Scientist: The target is the tyrosine specific protein phosphatases domain-containing protein from Candidatus Melainabacteria bacterium.

Target sequence: MFAYDPTESTPNFRQIAAEIYCGGQPNDEGFKILKEKGIKTIINLREEPGQIAREKELVEQLGMKFLSVPMTPFQEPSEASIKQFLEVALHADSHPIFIHCLHGQDRTGAMVCIYRMEAHGHTFDLAYEEMVAGGFHKEFLNLRRAVLRFASRKGLVISKSELG

Starting minibinder: MGLTPAARLFLRAREKSPLFSEDAKRQIAALIERKDATTDPGERKRIDRALNAVHQRNEREHEAYKERTGRFPGQ

This is the structural model for those sequences.
């Protein structure tokens, strides 16, 4: 029975685990659906200040918490940005969370990949395969480098093909 | 002078992808080439700001397209 399709209101919508959802940019109805699904925290990875300000207002009016961690596919997200993301995403009071960028593929995939390695103990290969399955574009080398560096800092094994 | 290897790789990877308009692809490739050609931190920051501006404009175009059609380009 599919009277309502959440992907129409929130592109590339997916549940990663009980506490974590991700996707692309919700429209206004999409945020209402996320609230009705019990989402407590929205994490926005987009970088345009006007978009961020409008979304913060809507999200908070709906009674959800809002975190902005602006990033682009053309610069490597900083360690400070990754830390900010994880501090909120790992906190049980934030759960369930919804993480998004525009398409839910690249910036979103990178942060979910990092979350999997940190919170769920996934190997780099497993987390990166999930990132690619979610639509990540491998030519965004700065995002790929960020997840590789995070894995390296944790001492995880990285295959030679992922290094190249 | 032609495109750098990195700029050519970006264009080839994006050749049929709807993620960027053809104008945005050309602008991004040119900016990557310029960034690859300089070590000046000030110039690299200016190039990054230009890349971000292209990205933001492209995202606004994709959102407008989705509002008119119900889906992002190519989906």

Colleague: All the structures and binding effects we discuss are computed predictions, not measurements.

Scientist: What does L19Y+E59Y do to the binder?

Colleague: Computed binding goes down sharply. In the starting binder, loop residue L19 rests against target H137 and F140, while E59 in helix 3 forms salt bridges with target R46 and R107. Tyrosine enlarges both side chains and removes that negative charge. The variant has no reliable pose, and either mutation could be responsible.

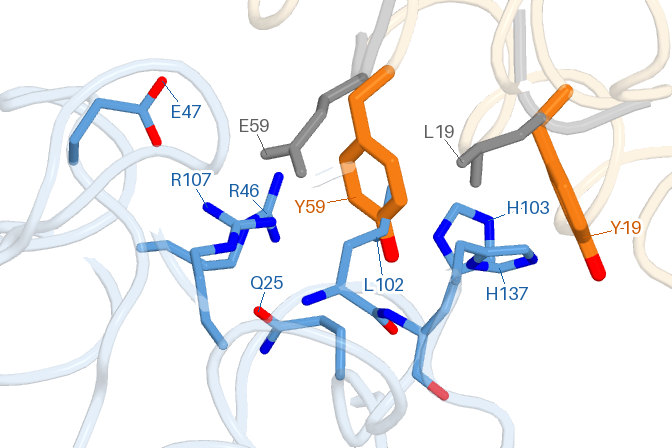
L19Y+E59Y overlaid on the starting pose near target R46, R107 and H137, with old side chains gray, new ones orange and target residues blue. In every panel, a dashed line is a polar contact in that particular model; some don't hold up in repeat predictions, and the text doesn't count them.

Scientist: How about F20K+D48N+N52R?

Colleague: A large predicted loss, with no dependable placement. The binder's loop residue F20 normally meets target F74 and F140. In helix 3, D48 touches target Q75, and N52 hydrogen-bonds to target T72 and Q75. Lysine probably suits the aromatic patch poorly, and arginine may be too long to replace asparagine.

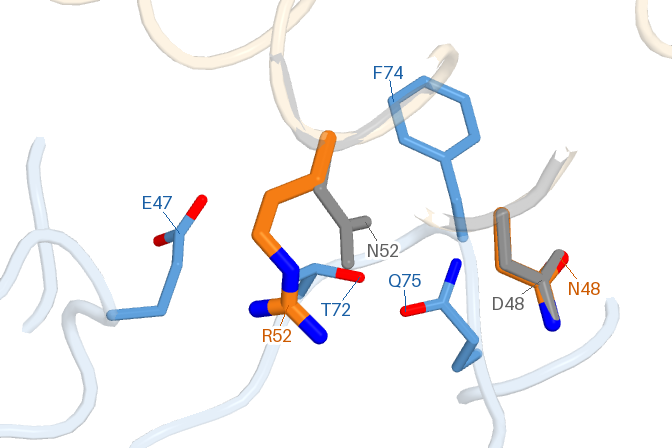
D48N+N52R overlaid on the starting pose beside target T72 and Q75.

Scientist: And Q56W+E59K, both in helix 3?

Colleague: Computed binding falls steeply. Binder Q56 lies against target E47 and E48, a charged surface for bulky tryptophan, and lysine at 59 would face two target arginines. Repulsion is plausible, though no trustworthy pose shows it.

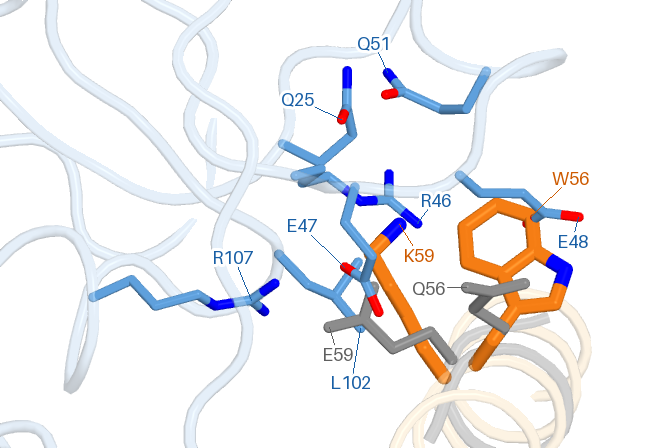
Q56W+E59K on the starting pose, with target R46, E47, E48 and R107.

Scientist: What comes of F10Y+E59R+E63V?

Colleague: Another large predicted loss, leaving the pose uncertain. Binder F10, in helix 1, only grazes target F74 and F140. Binder E59 and E63 both pair with target R46, so reversing one charge and removing the other probably undoes that attraction.

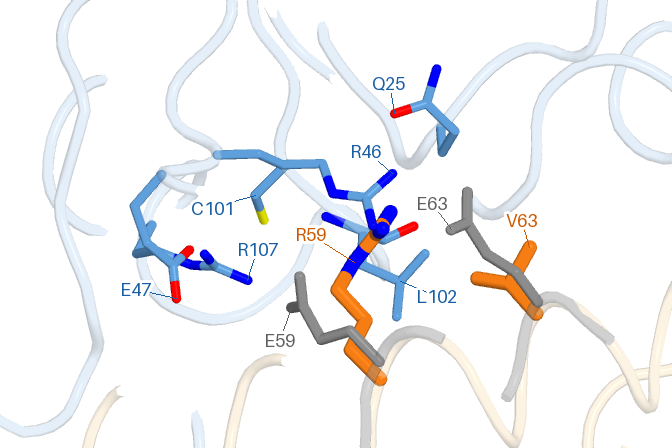
E59R+E63V placed on the starting pose near target R46, L102 and R107.

Scientist: What about R14I+E59K?

Colleague: Computed binding drops far, and no convincing complex emerges. Binder R14, in helix 1, touches target H137 and forms a salt bridge with target E139, which isoleucine cannot do. The charge reversal at 59 recurs, however, so this says little about position 14 alone.

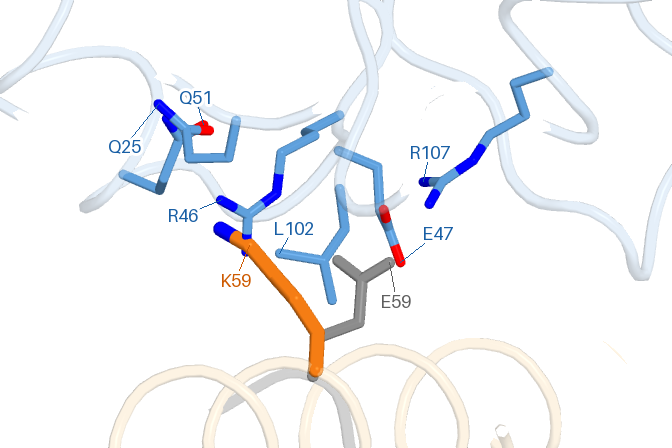
E59K overlaid on the starting pose beside target R46 and R107.

Scientist: How does N52Q+F72E fare?

Colleague: It brings a large predicted loss, without a reliable pose. The binder's loop residue F72 nestles against target P11, L102 and H103, a largely nonpolar patch where glutamate is probably unwelcome. Glutamine keeps the amide at 52, but its extra length may misalign the hydrogen bonds.

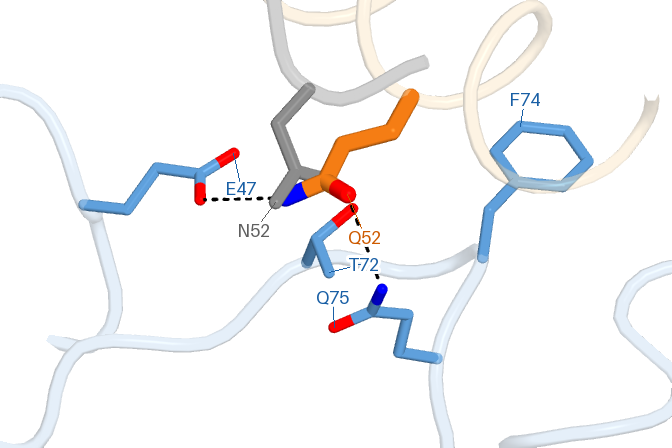
N52Q with target E47, T72, F74 and Q75.

Scientist: And R60L+E63Y?

Colleague: Computed binding goes down heavily. These helix 3 residues make complementary salt bridges, R60 to target E48 and E63 to target R46. Neutral replacements can keep neither, which may explain the result, though their own contacts are unresolved.

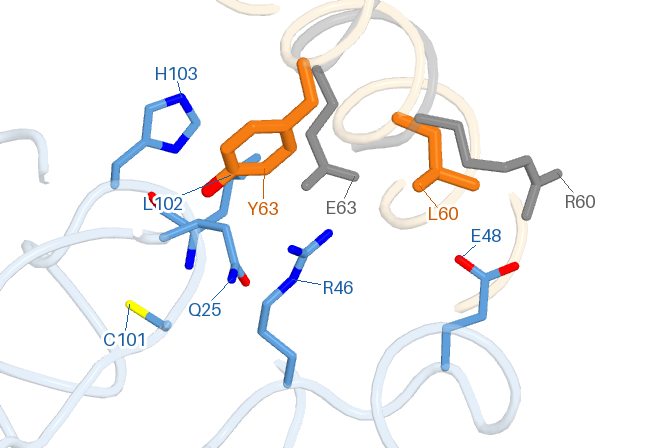
R60L+E63Y on the starting pose near target R46, E48 and L102.

Scientist: What happens with F10I+L19Y+D48N?

Colleague: A predicted loss, though a less severe one. Binder I10 brushes target L141, Y19 trades target H137 for H103 while keeping F140, and N48 adds a hydrogen bond to target Q75. Meanwhile, binder R14 loses its contact with target H137 and its salt bridge. These mixed changes identify no single cause.

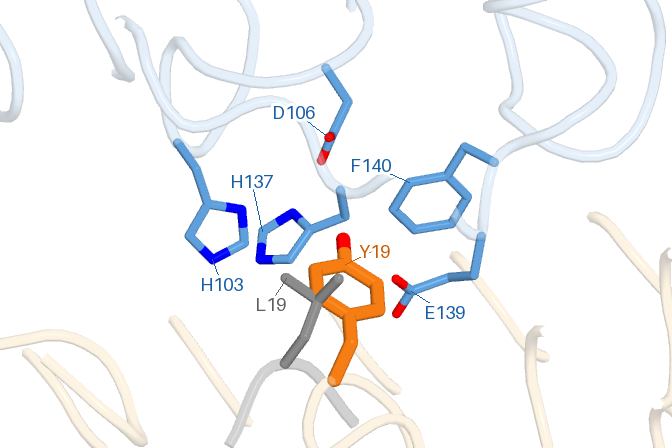
L19Y among target H103, H137 and F140.

Scientist: And L19F+D48L+Q56L?

Colleague: Computed binding holds about level, so the start remains the current lead. Binder F19 keeps target H137 and F140 and adds H103, L48 still touches target Q75, and L56 keeps target E47 but loses E48. Binder N52 and H55 switch hydrogen-bond partners. Together, these nonpolar replacements seem tolerated.

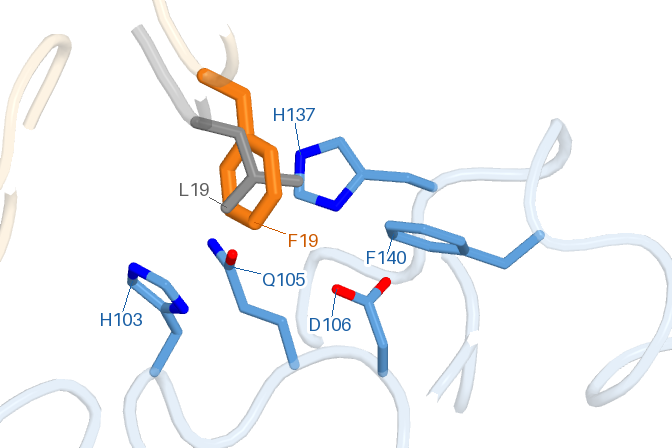
L19F beside target H103, H137 and F140.

Scientist: What does L19V+F20L+E59Q give?

Colleague: A large predicted loss, with no settled pose. Shrinking both binder loop residues probably loosens packing around target F140. Glutamine at 59 preserves glutamate's approximate shape but lacks its charge for the target arginines. This trial cannot separate those effects.

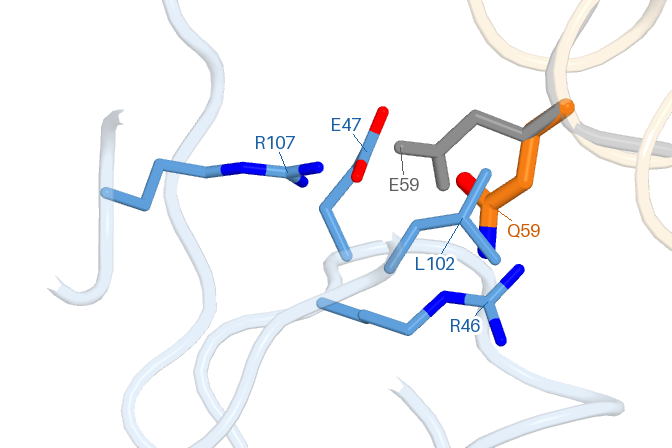
E59Q overlaid on the starting pose near target R46 and R107.

Scientist: How about F10I+L51V+H55E?

Colleague: Computed binding plunges, and the placement becomes unreliable. In helix 3, binder L51 and H55 both lean on target F74, and H55 also hydrogen-bonds to target E47. Valine has less reach, while glutamate at 55 might repel that acidic partner.

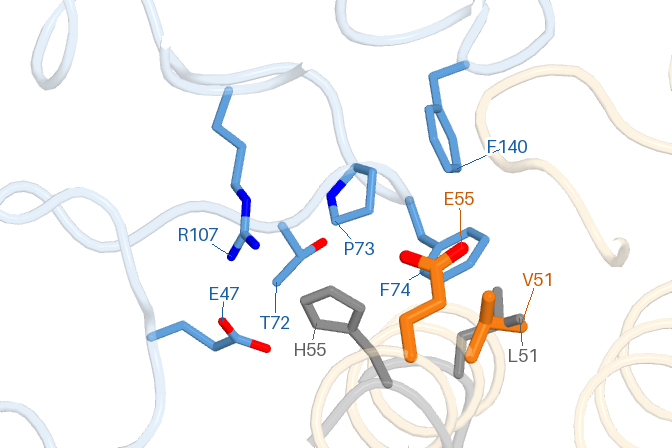
L51V+H55E on the starting pose, with target E47, P73 and F74.

Scientist: And L19V+H55Y+H62Q?

Colleague: The predicted loss is large. Binder V19 loses target F140 and scarcely reaches H137. Binder Y55 stays against target P73 and F74 but hydrogen-bonds to R107 instead of E47. In helix 3, Q62 keeps a hydrogen bond to target H103 without histidine's packing. Binder D48 and N52 also let go of target Q75, so several disruptions may add up.

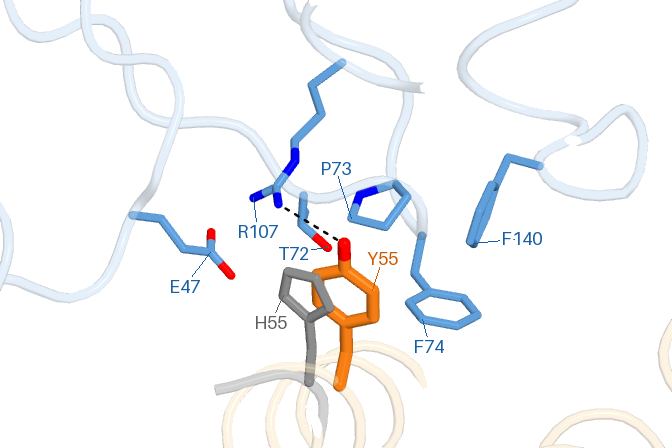
H55Y among target E47, P73, F74 and R107.

Scientist: What about E63Q+K66R, in helix 3?

Colleague: Computed binding goes up, making this the current lead, and both mutations carry forward. Binder Q63 replaces the salt bridge to target R46 with a hydrogen bond, keeps target L102 and adds Q25. Like lysine, R66 touches target P11 and bonds to the E8 backbone. Binder R60 gains packing against target E48, although binder H62 loses its hydrogen bond. Better packing may outweigh the lost bonds, but neither mutation earns the credit alone.

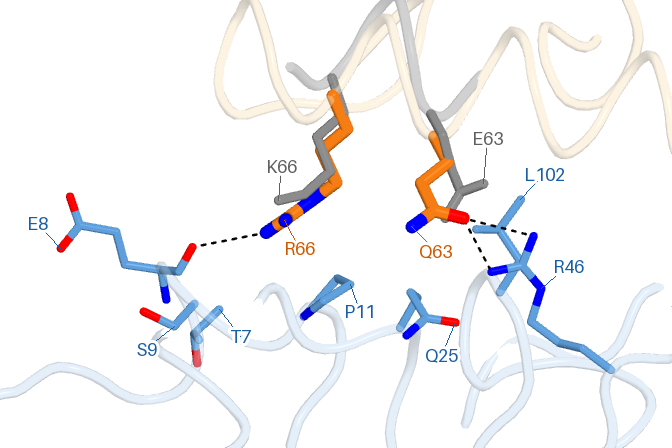
E63Q+K66R with target E8, P11, Q25, R46 and L102.

Scientist: What does adding Q27E+R49D do?

Colleague: It gives a predicted loss against the current lead. Neither binder position, 27 in helix 2 or 49 in helix 3, steadily touches the target before or after. Binder R66 gains bonds to the target backbone, while Q63 loses its bond to target R46. The added negative charge might matter, but the contacts offer no clear explanation.

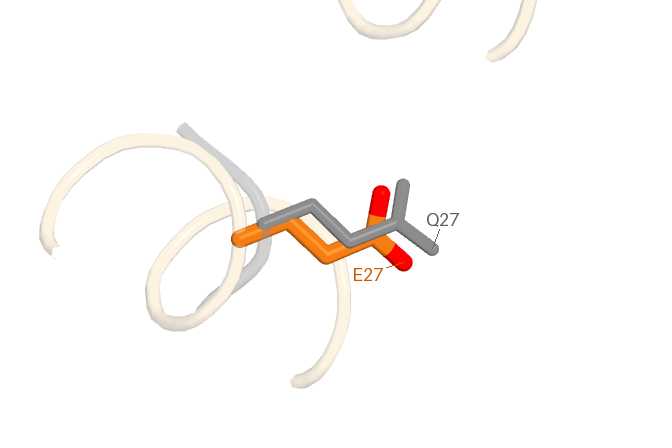
Q27E, with no target residue near enough to draw.

Scientist: And G2A+L9R+R14M?

Colleague: A predicted gain, so this becomes the current lead. Binder position 2, in a loop, makes no steady target contact either way, and position 9 in helix 1 still only grazes target L141. M14 gives up arginine's contacts with target H137 and E139. Elsewhere, binder F10 now settles against target E139 and F140, and R66 bonds to the target's T7 backbone. Helix 1 may sit better, although no single mutation can be credited.

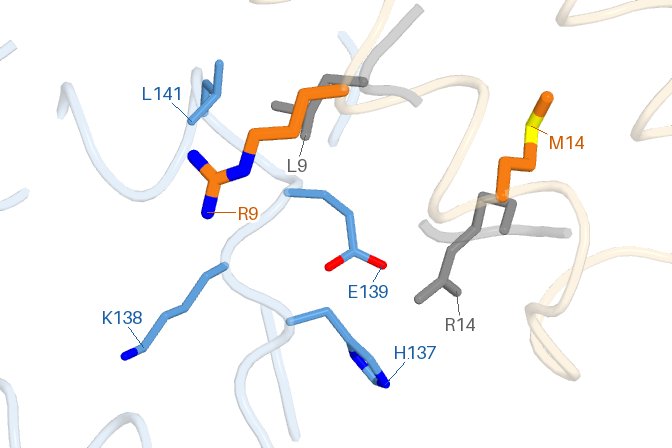
L9R+R14M near target H137, E139 and L141.

Scientist: How does E59N+Q63I+R66Y compare?

Colleague: Computed binding goes far down, with no credible pose. Short, neutral asparagine cannot form binder E59's salt bridges, isoleucine cannot make Q63's hydrogen bond to target R46, and tyrosine may miss the target backbone that R66 reaches. All could contribute.

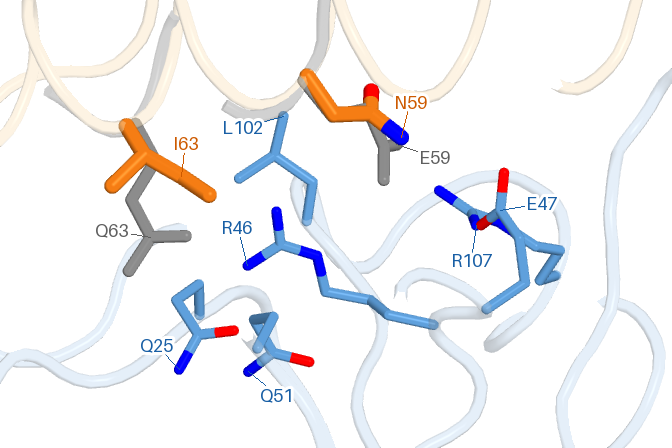
E59N+Q63I overlaid on the current lead's pose near target Q25, R46 and R107.

Scientist: And R9Y+F20Y+N52V?

Colleague: A large predicted loss, and the placement is uncertain. Binder position 9 is peripheral, but Y20 would bring a hydroxyl toward target F74 and F140, and valine lacks N52's amide for bonding to target T72 and Q75. Those two seem the likelier causes.

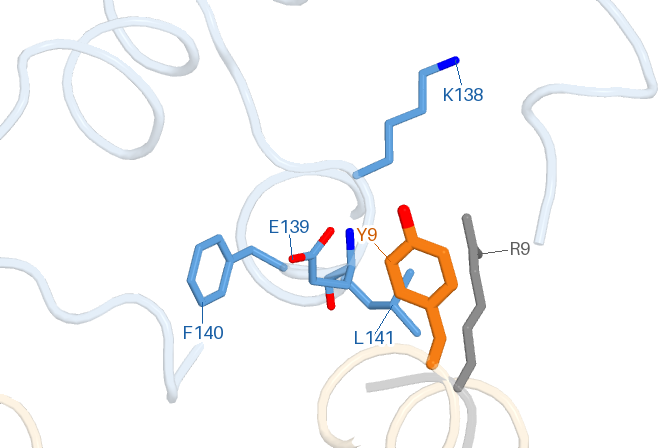
R9Y on the current lead's pose beside target E139 and L141.

Scientist: Which design is best overall?

Colleague: The one carrying G2A+L9R+R14M+E63Q+K66R, a large predicted gain over the start, with a confidently modelled interface.

Its sequence: MALTPAARRFLRAMEKSPLFSEDAKRQIAALIERKDATTDPGERKRIDRALNAVHQRNEREHQAYRERTGRFPGQ

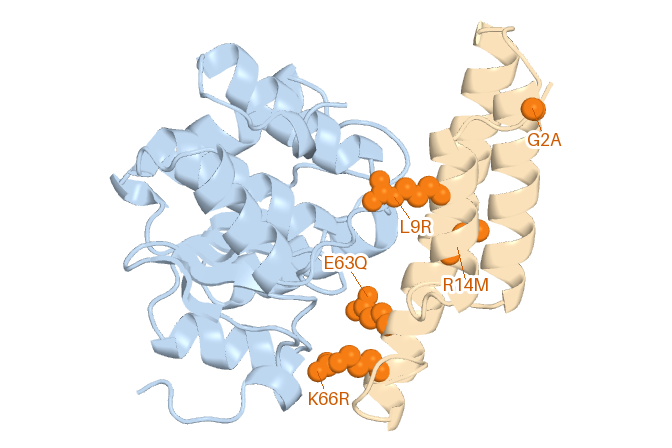
The final complex, with the target pale blue, the binder pale orange and side chains that differ from the start as orange spheres.

Scientist: What does this target want from a binder?

Colleague: The predictions favor nonpolar side chains around target F74 and F140, supplied by binder F10, L19, F20, I28 and L51, plus aromatic F72 against target P11, L102 and H103. Along helix 3, they favor matched polar partners: N52 for target T72 and Q75, H55 for target E47, acidic E59 for target R46 and R107, and basic R60 for target E48. Binder Q63 and R66 work well together, and the salt bridge from position 14 appears dispensable.

They disfavor charges in the nonpolar patches, smaller side chains at binder 19 and 20, and replacing N52 or E59, which always accompanies a large predicted loss. Since every trial combines mutations, these preferences for individual positions remain inferences.